Designing a minibinder for a Burkholderia TonB C-terminal domain-containing protein

Target sequence: MPAATAGERPDDTTPHAMPDAGQTRVESPVSAAPAQPRFVAHPECALVTPDYPPQSLRTGEHGTALVELETDAAGRVIAARVVTGSGYPRLDAAAREAALASRCAPYLENGVRSPMRARVPITFNLDE

Starting binder, 63 residues: MARRRPRRAVVQIMYPVSGGGSVLLRLRVTEDDGYLYYEYERYLIRRDGVTRLSRRRRARRAR

Predicted complex (target, then binder):
Amino acid sequence: MPAATAGERPDDTTPHAMPDAGQTRVESPVSAAPAQPRFVAHPECALVTPDYPPQSLRTGEHGTALVELETDAAGRVIAARVVTGSGYPRLDAAAREAALASRCAPYLENGVRSPMRARVPITFNLDE
Amino acid sequence: MARRRPRRAVVQIMYPVSGGGSVLLRLRVTEDDGYLYYEYERYLIRRDGVTRLSRRRRARRAR
């Protein structure tokens, strides 16, 4: 018997009224901002102290680099960047590399291991 | 003629820790007569004083 009764569920409620404005008059949901690890003011880290680059010693380079490190939930440093430079790329690189070589204890938020970010000033001084 | 003093350099990191206080990491580098002398120290700094937690030293040829 032919008559497939309306067993099909086609509900293409296709458009009743299409948006009339071109472009972007869409009731889009708000944009979702990417989640970022929390900043931690008191990181429990075994930081590596950078060496003073020998060329910097000879040329008198000095300054403070503010480095931001990011850890995974296990406390491994997975990224580092210089937020505020020392004024010299060589010192900045030494500071970033030391941060990447460092390790932190897992950060606990409500008892749960979580990624985190922390900022650490690293000062290179000369005593002449 | 005045002799130049050996060049000295310091790398320093200080950060607060839970429980009230800060940790200070310090590397001192002294260059003297072809050698670099490195001294790494770690201190705990609290309101009631400073405690040295560790000290390690190394020397290497500069050239």

The site on this Burkholderia protein includes a loop from A41 to Y52, a helix carrying P54, L57 and R58, and a strand from R119 to L126. The binder's first strand pairs with that target strand through backbone hydrogen bonds, while its second and third strands meet the loop. Every structure here is predicted, and every statement about binding is inferred from those models, with nothing measured. Each mutant is made from, and compared with, the parent sequence, meaning the best design so far.

What does Y to R at position 15 do? On the binder's first strand, Y15 rests against target L47 and hydrogen-bonds to the backbone of target C45.

Prediction: Predicted affinity falls, and the change is dropped. Arginine only grazes target P43 and L47, and binder R7 and S18 lose their hydrogen bonds to the target. A flexible, charged side chain probably covers this patch less well than an aromatic ring.

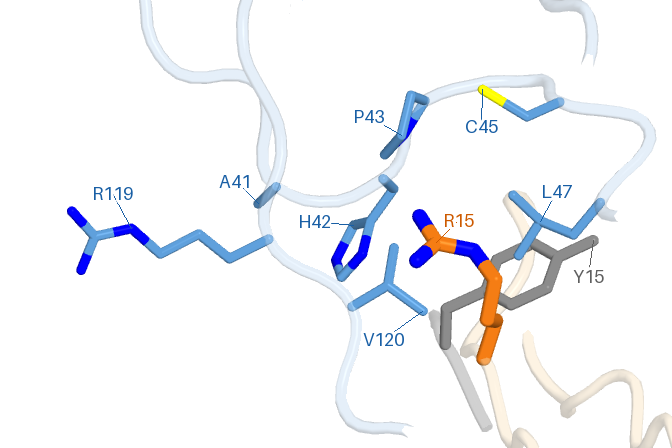
Y to R at position 15, with the old side chain in gray, the new one in orange and target residues, including P43, C45 and L47, in blue. Each close-up shows one of several predicted models, with close polar atoms joined by dashes; the discussion ignores those that don't recur across predictions.

What about Y to W at position 15, replacing the same tyrosine beside target C45 and L47?

Prediction: Predicted affinity rises, and this mutant becomes the parent sequence. Tryptophan lies against target H42, P43, L47, R119 and V120 and hydrogen-bonds to the P43 backbone. Binder R42 also gains a hydrogen bond to the backbone of target L47. The larger ring system likely helps by bridging the target's loop and strand.

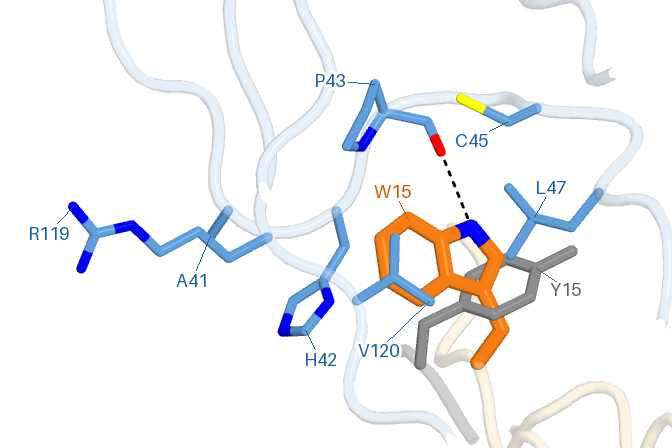
Y to W at position 15, with target H42, P43, L47, R119 and V120.

How does L to N at position 27 fare? This second-strand leucine sits against target D51.

Prediction: There is a large rise in predicted affinity, and N27 joins W15 in the parent sequence. Asparagine hydrogen-bonds to target D51 and the P50 backbone, so a small polar amide seems to suit this spot better than a hydrocarbon. Packing shifts too: binder A9 reaches target L126, and binder I13 and L25 replace V11 against target T49. The hydrogen bond from binder R42 is lost.

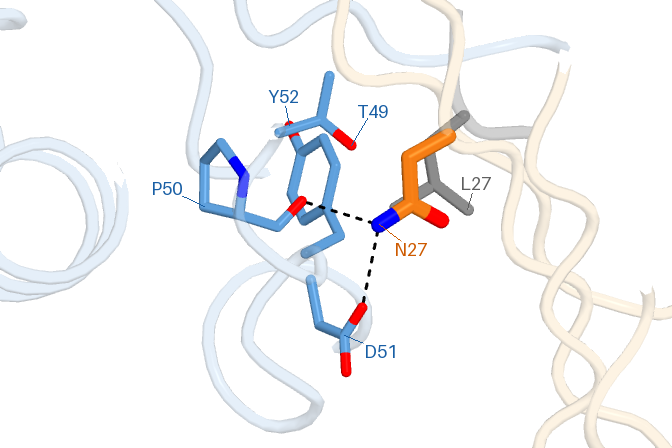
L to N at position 27, with target T49, P50, D51 and Y52.

What follows from R to A at position 8? This first-strand arginine touches target D127, and their backbones are hydrogen-bonded.

Prediction: Predicted affinity holds about steady, and the parent sequence keeps R8. Alanine preserves both interactions, suggesting that the long side chain adds little.

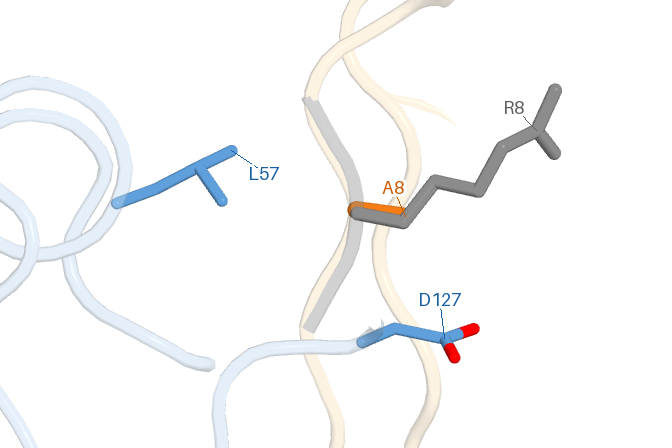
R to A at position 8, with target L57 and D127.

What is the effect of L to F at position 25? From the second strand, this leucine contacts target L47 and T49.

Prediction: Little happens to predicted affinity, so leucine stays. Phenylalanine keeps target L47 but loses T49, while binder Y40 settles against target D51. These shifts may offset each other.

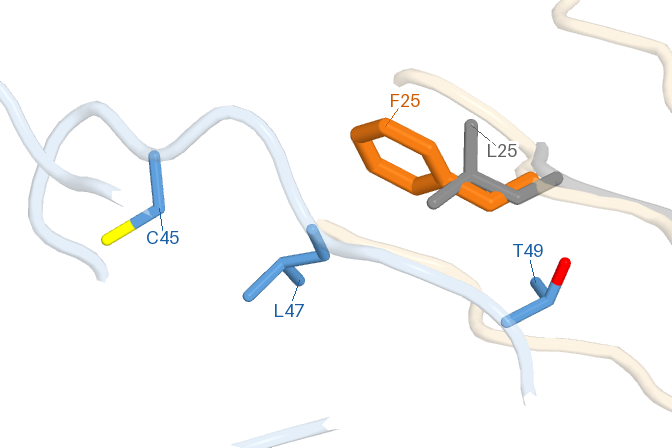
L to F at position 25, with target C45, L47 and T49.

What does N to V at position 27 do? The asparagine hydrogen-bonds to target D51 and the P50 backbone.

Prediction: Predicted affinity falls, and N27 remains. Valine leans on target T49, where binder V11 also takes over from L25. Its side chain is close to asparagine in size but cannot form hydrogen bonds, which probably explains the loss.

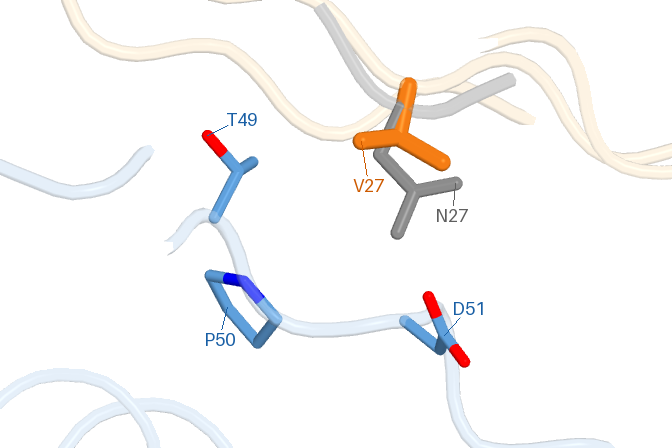
N to V at position 27, with target T49, P50 and D51.

How does Y to E at position 38 fare? This third-strand tyrosine lies against target D51.

Prediction: The mutant shows a fall in predicted affinity and is set aside. Glutamate puts a negative charge near the negative target D51, so repulsion is the likely cause.

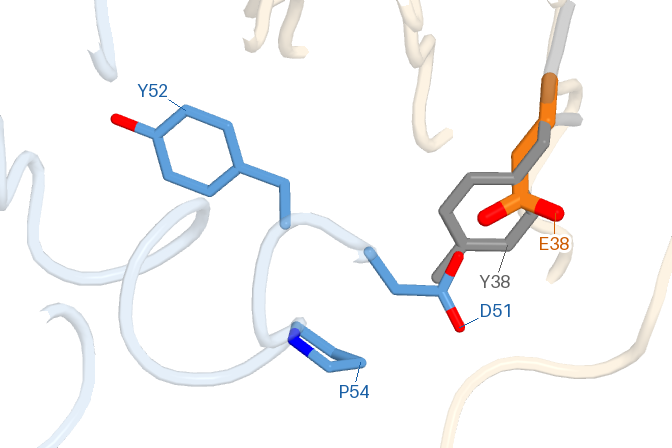
Y to E at position 38, with target D51, Y52 and P54.

What about L to I at position 53? This fourth-strand leucine has no lasting contact with the target.

Prediction: Predicted affinity is essentially unchanged, and leucine is retained. Isoleucine does not engage the target either.

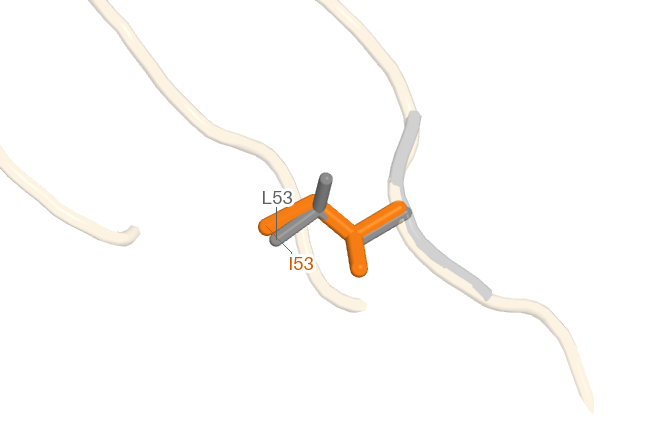
L to I at position 53, with no target residue near enough to show.

What follows from V to I at position 11? This first-strand valine nestles against target P50, Y52 and F124.

Prediction: Predicted affinity stays about level, so valine is kept. Isoleucine holds the same partners and adds target D51. Elsewhere, binder N27 gains contact with target T49 and binder R63 with target R58, but binder I13 loses target V120. The extra bulk appears tolerated without being useful.

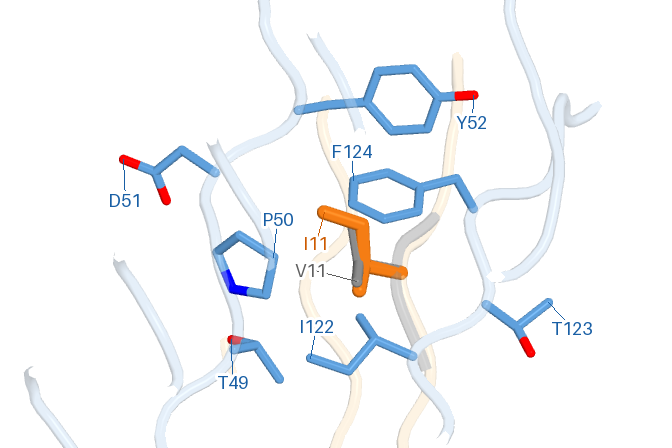
V to I at position 11, with target P50, D51, Y52 and F124.

What is the effect of Y to E at position 43? This third-strand tyrosine makes no consistent contact with the target.

Prediction: Predicted affinity hardly moves, and the parent sequence stands. Glutamate also stays clear of the target, which is probably why its charge is harmless here.

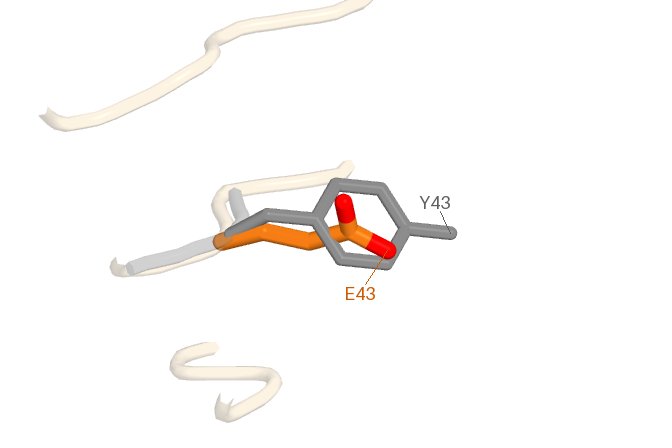
Y to E at position 43, with no target residue near enough to show.

What does I to Y at position 13 do? This first-strand isoleucine sits among target L47, T49, V120 and I122.

Prediction: Predicted affinity falls sharply, and isoleucine stays. Tyrosine touches the same residues and even hydrogen-bonds to the backbone of target V48. However, binder W15 loses target H42 and R119, packing around target T49 rearranges, and binder R7 comes near the like-charged target R58. The bulky ring probably disturbs its neighbours' fit more than the new bond can repay.

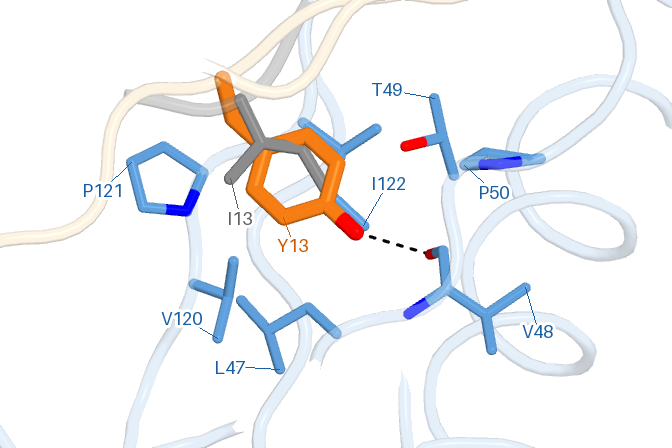
I to Y at position 13, with target L47, V48, T49, V120 and I122.

How does R to M at position 63 fare? This arginine, at the binder's C terminus, only brushes target R58.

Prediction: No clear shift in predicted affinity results, and arginine is retained. Methionine finds no stable partner on the target, so this position seems to contribute little.

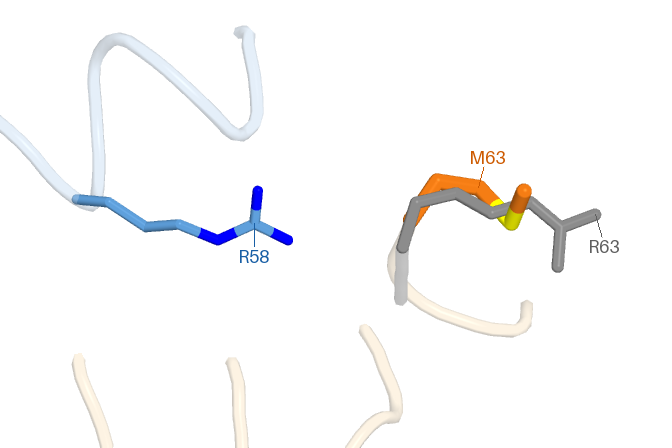
R to M at position 63, with target R58.

What about Y to N at position 38, where the tyrosine rests on target D51?

Prediction: Predicted affinity is much the same, and the parent sequence keeps Y38. Asparagine scarcely reaches target D51. The ring thus appears dispensable, which supports charge as the reason for glutamate's result here.

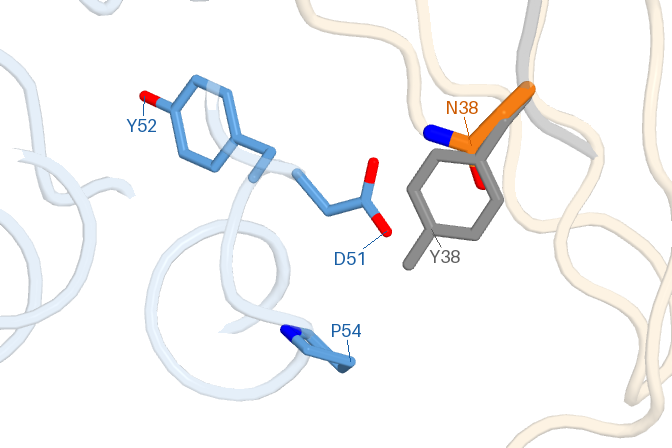
Y to N at position 38, with target D51, Y52 and P54.

What follows from Y to H at position 40? This third-strand tyrosine hydrogen-bonds to target D51.

Prediction: Predicted affinity remains about even, so tyrosine stays. Histidine only skims target T49 and D51, while binder Y38 gains a hydrogen bond to the backbone of target Y52, which may compensate.

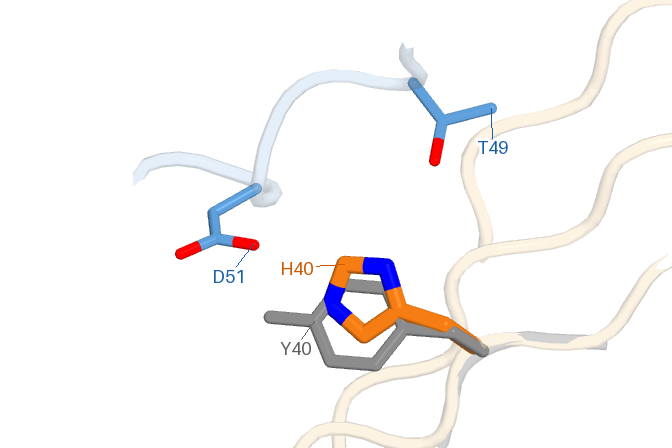
Y to H at position 40, with target T49 and D51.

What is the effect of N to K at position 27, replacing the amide that bonds to target D51 and the P50 backbone?

Prediction: Predicted affinity falls, and asparagine is kept. Lysine forms a salt bridge with target D51 and a hydrogen bond to the T49 backbone, lying against both residues. Yet the bond to target P50 is gone, binder Y40 loses its bond to target D51, and binder I13 and L25 lose some packing. A long side chain seems to fit less well than the short amide, even with a complementary charge.

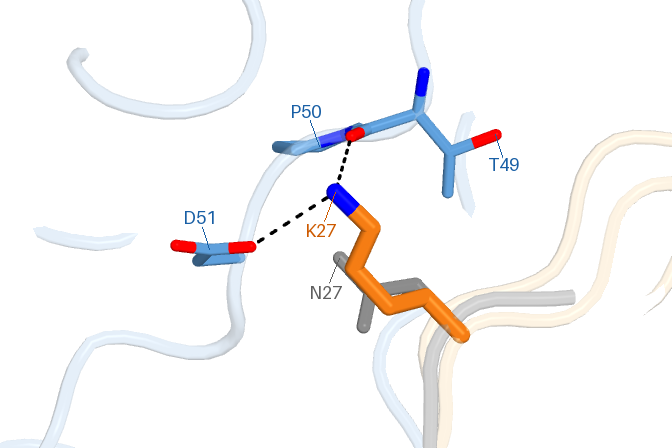
N to K at position 27, with target T49, P50 and D51.

What does Q to R at position 12 do? This first-strand glutamine pairs with target T123, backbone to backbone.

Prediction: Predicted affinity barely differs, and glutamine remains. Arginine makes the same backbone hydrogen bond, which apparently depends little on the side chain.

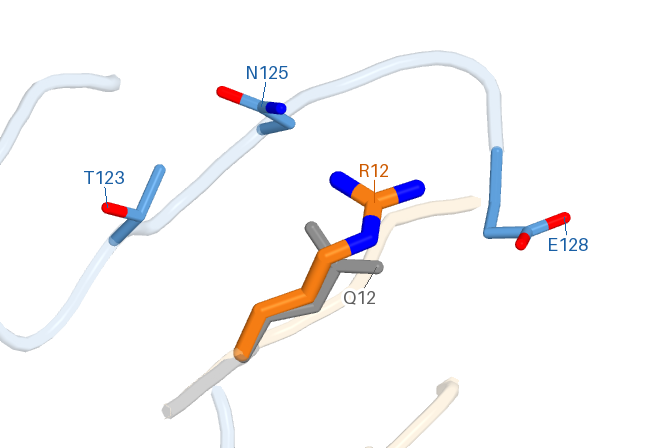
Q to R at position 12, with target T123, N125 and E128.

The best design overall carries Y to W at position 15 and L to N at position 27, and its predicted affinity is far above that of the starting binder. Its interface is modelled with confidence.

Final sequence: MARRRPRRAVVQIMWPVSGGGSVLLRNRVTEDDGYLYYEYERYLIRRDGVTRLSRRRRARRAR

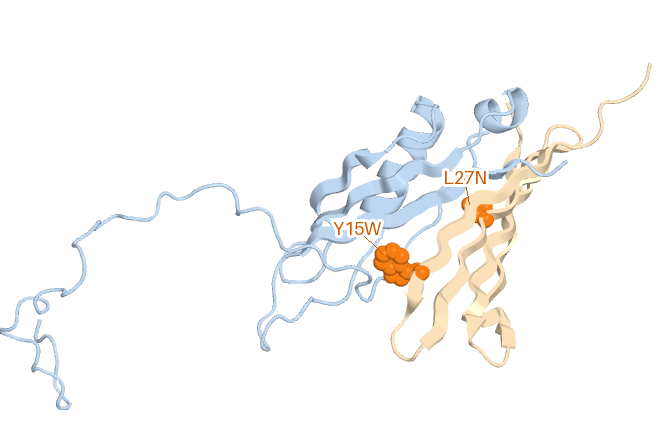
The whole final complex, with the target in pale blue, the binder in pale orange and the changed side chains, W15 and N27, as orange spheres.

For this target, the predictions favor a binder strand whose backbone at positions 8, 10 and 12 pairs with target D127, N125 and T123, with some freedom of side chain at 8 and 12. The alternating positions supply the packing: valine or isoleucine at 11, isoleucine at 13, and a broad aromatic tryptophan at 15 spanning the target's loop and strand. At binder position 27 they favor asparagine, short and polar, bonding to target D51 and the P50 backbone.

The predictions argue against tyrosine's bulk at 13, arginine at 15, hydrophobic residues or lysine at 27, and a negative charge at 38 beside target D51. The changes tried at binder positions 25, 40, 43, 53 and 63 make little predicted difference. An added hydrogen bond or salt bridge is best judged together with the neighbouring contacts it displaces.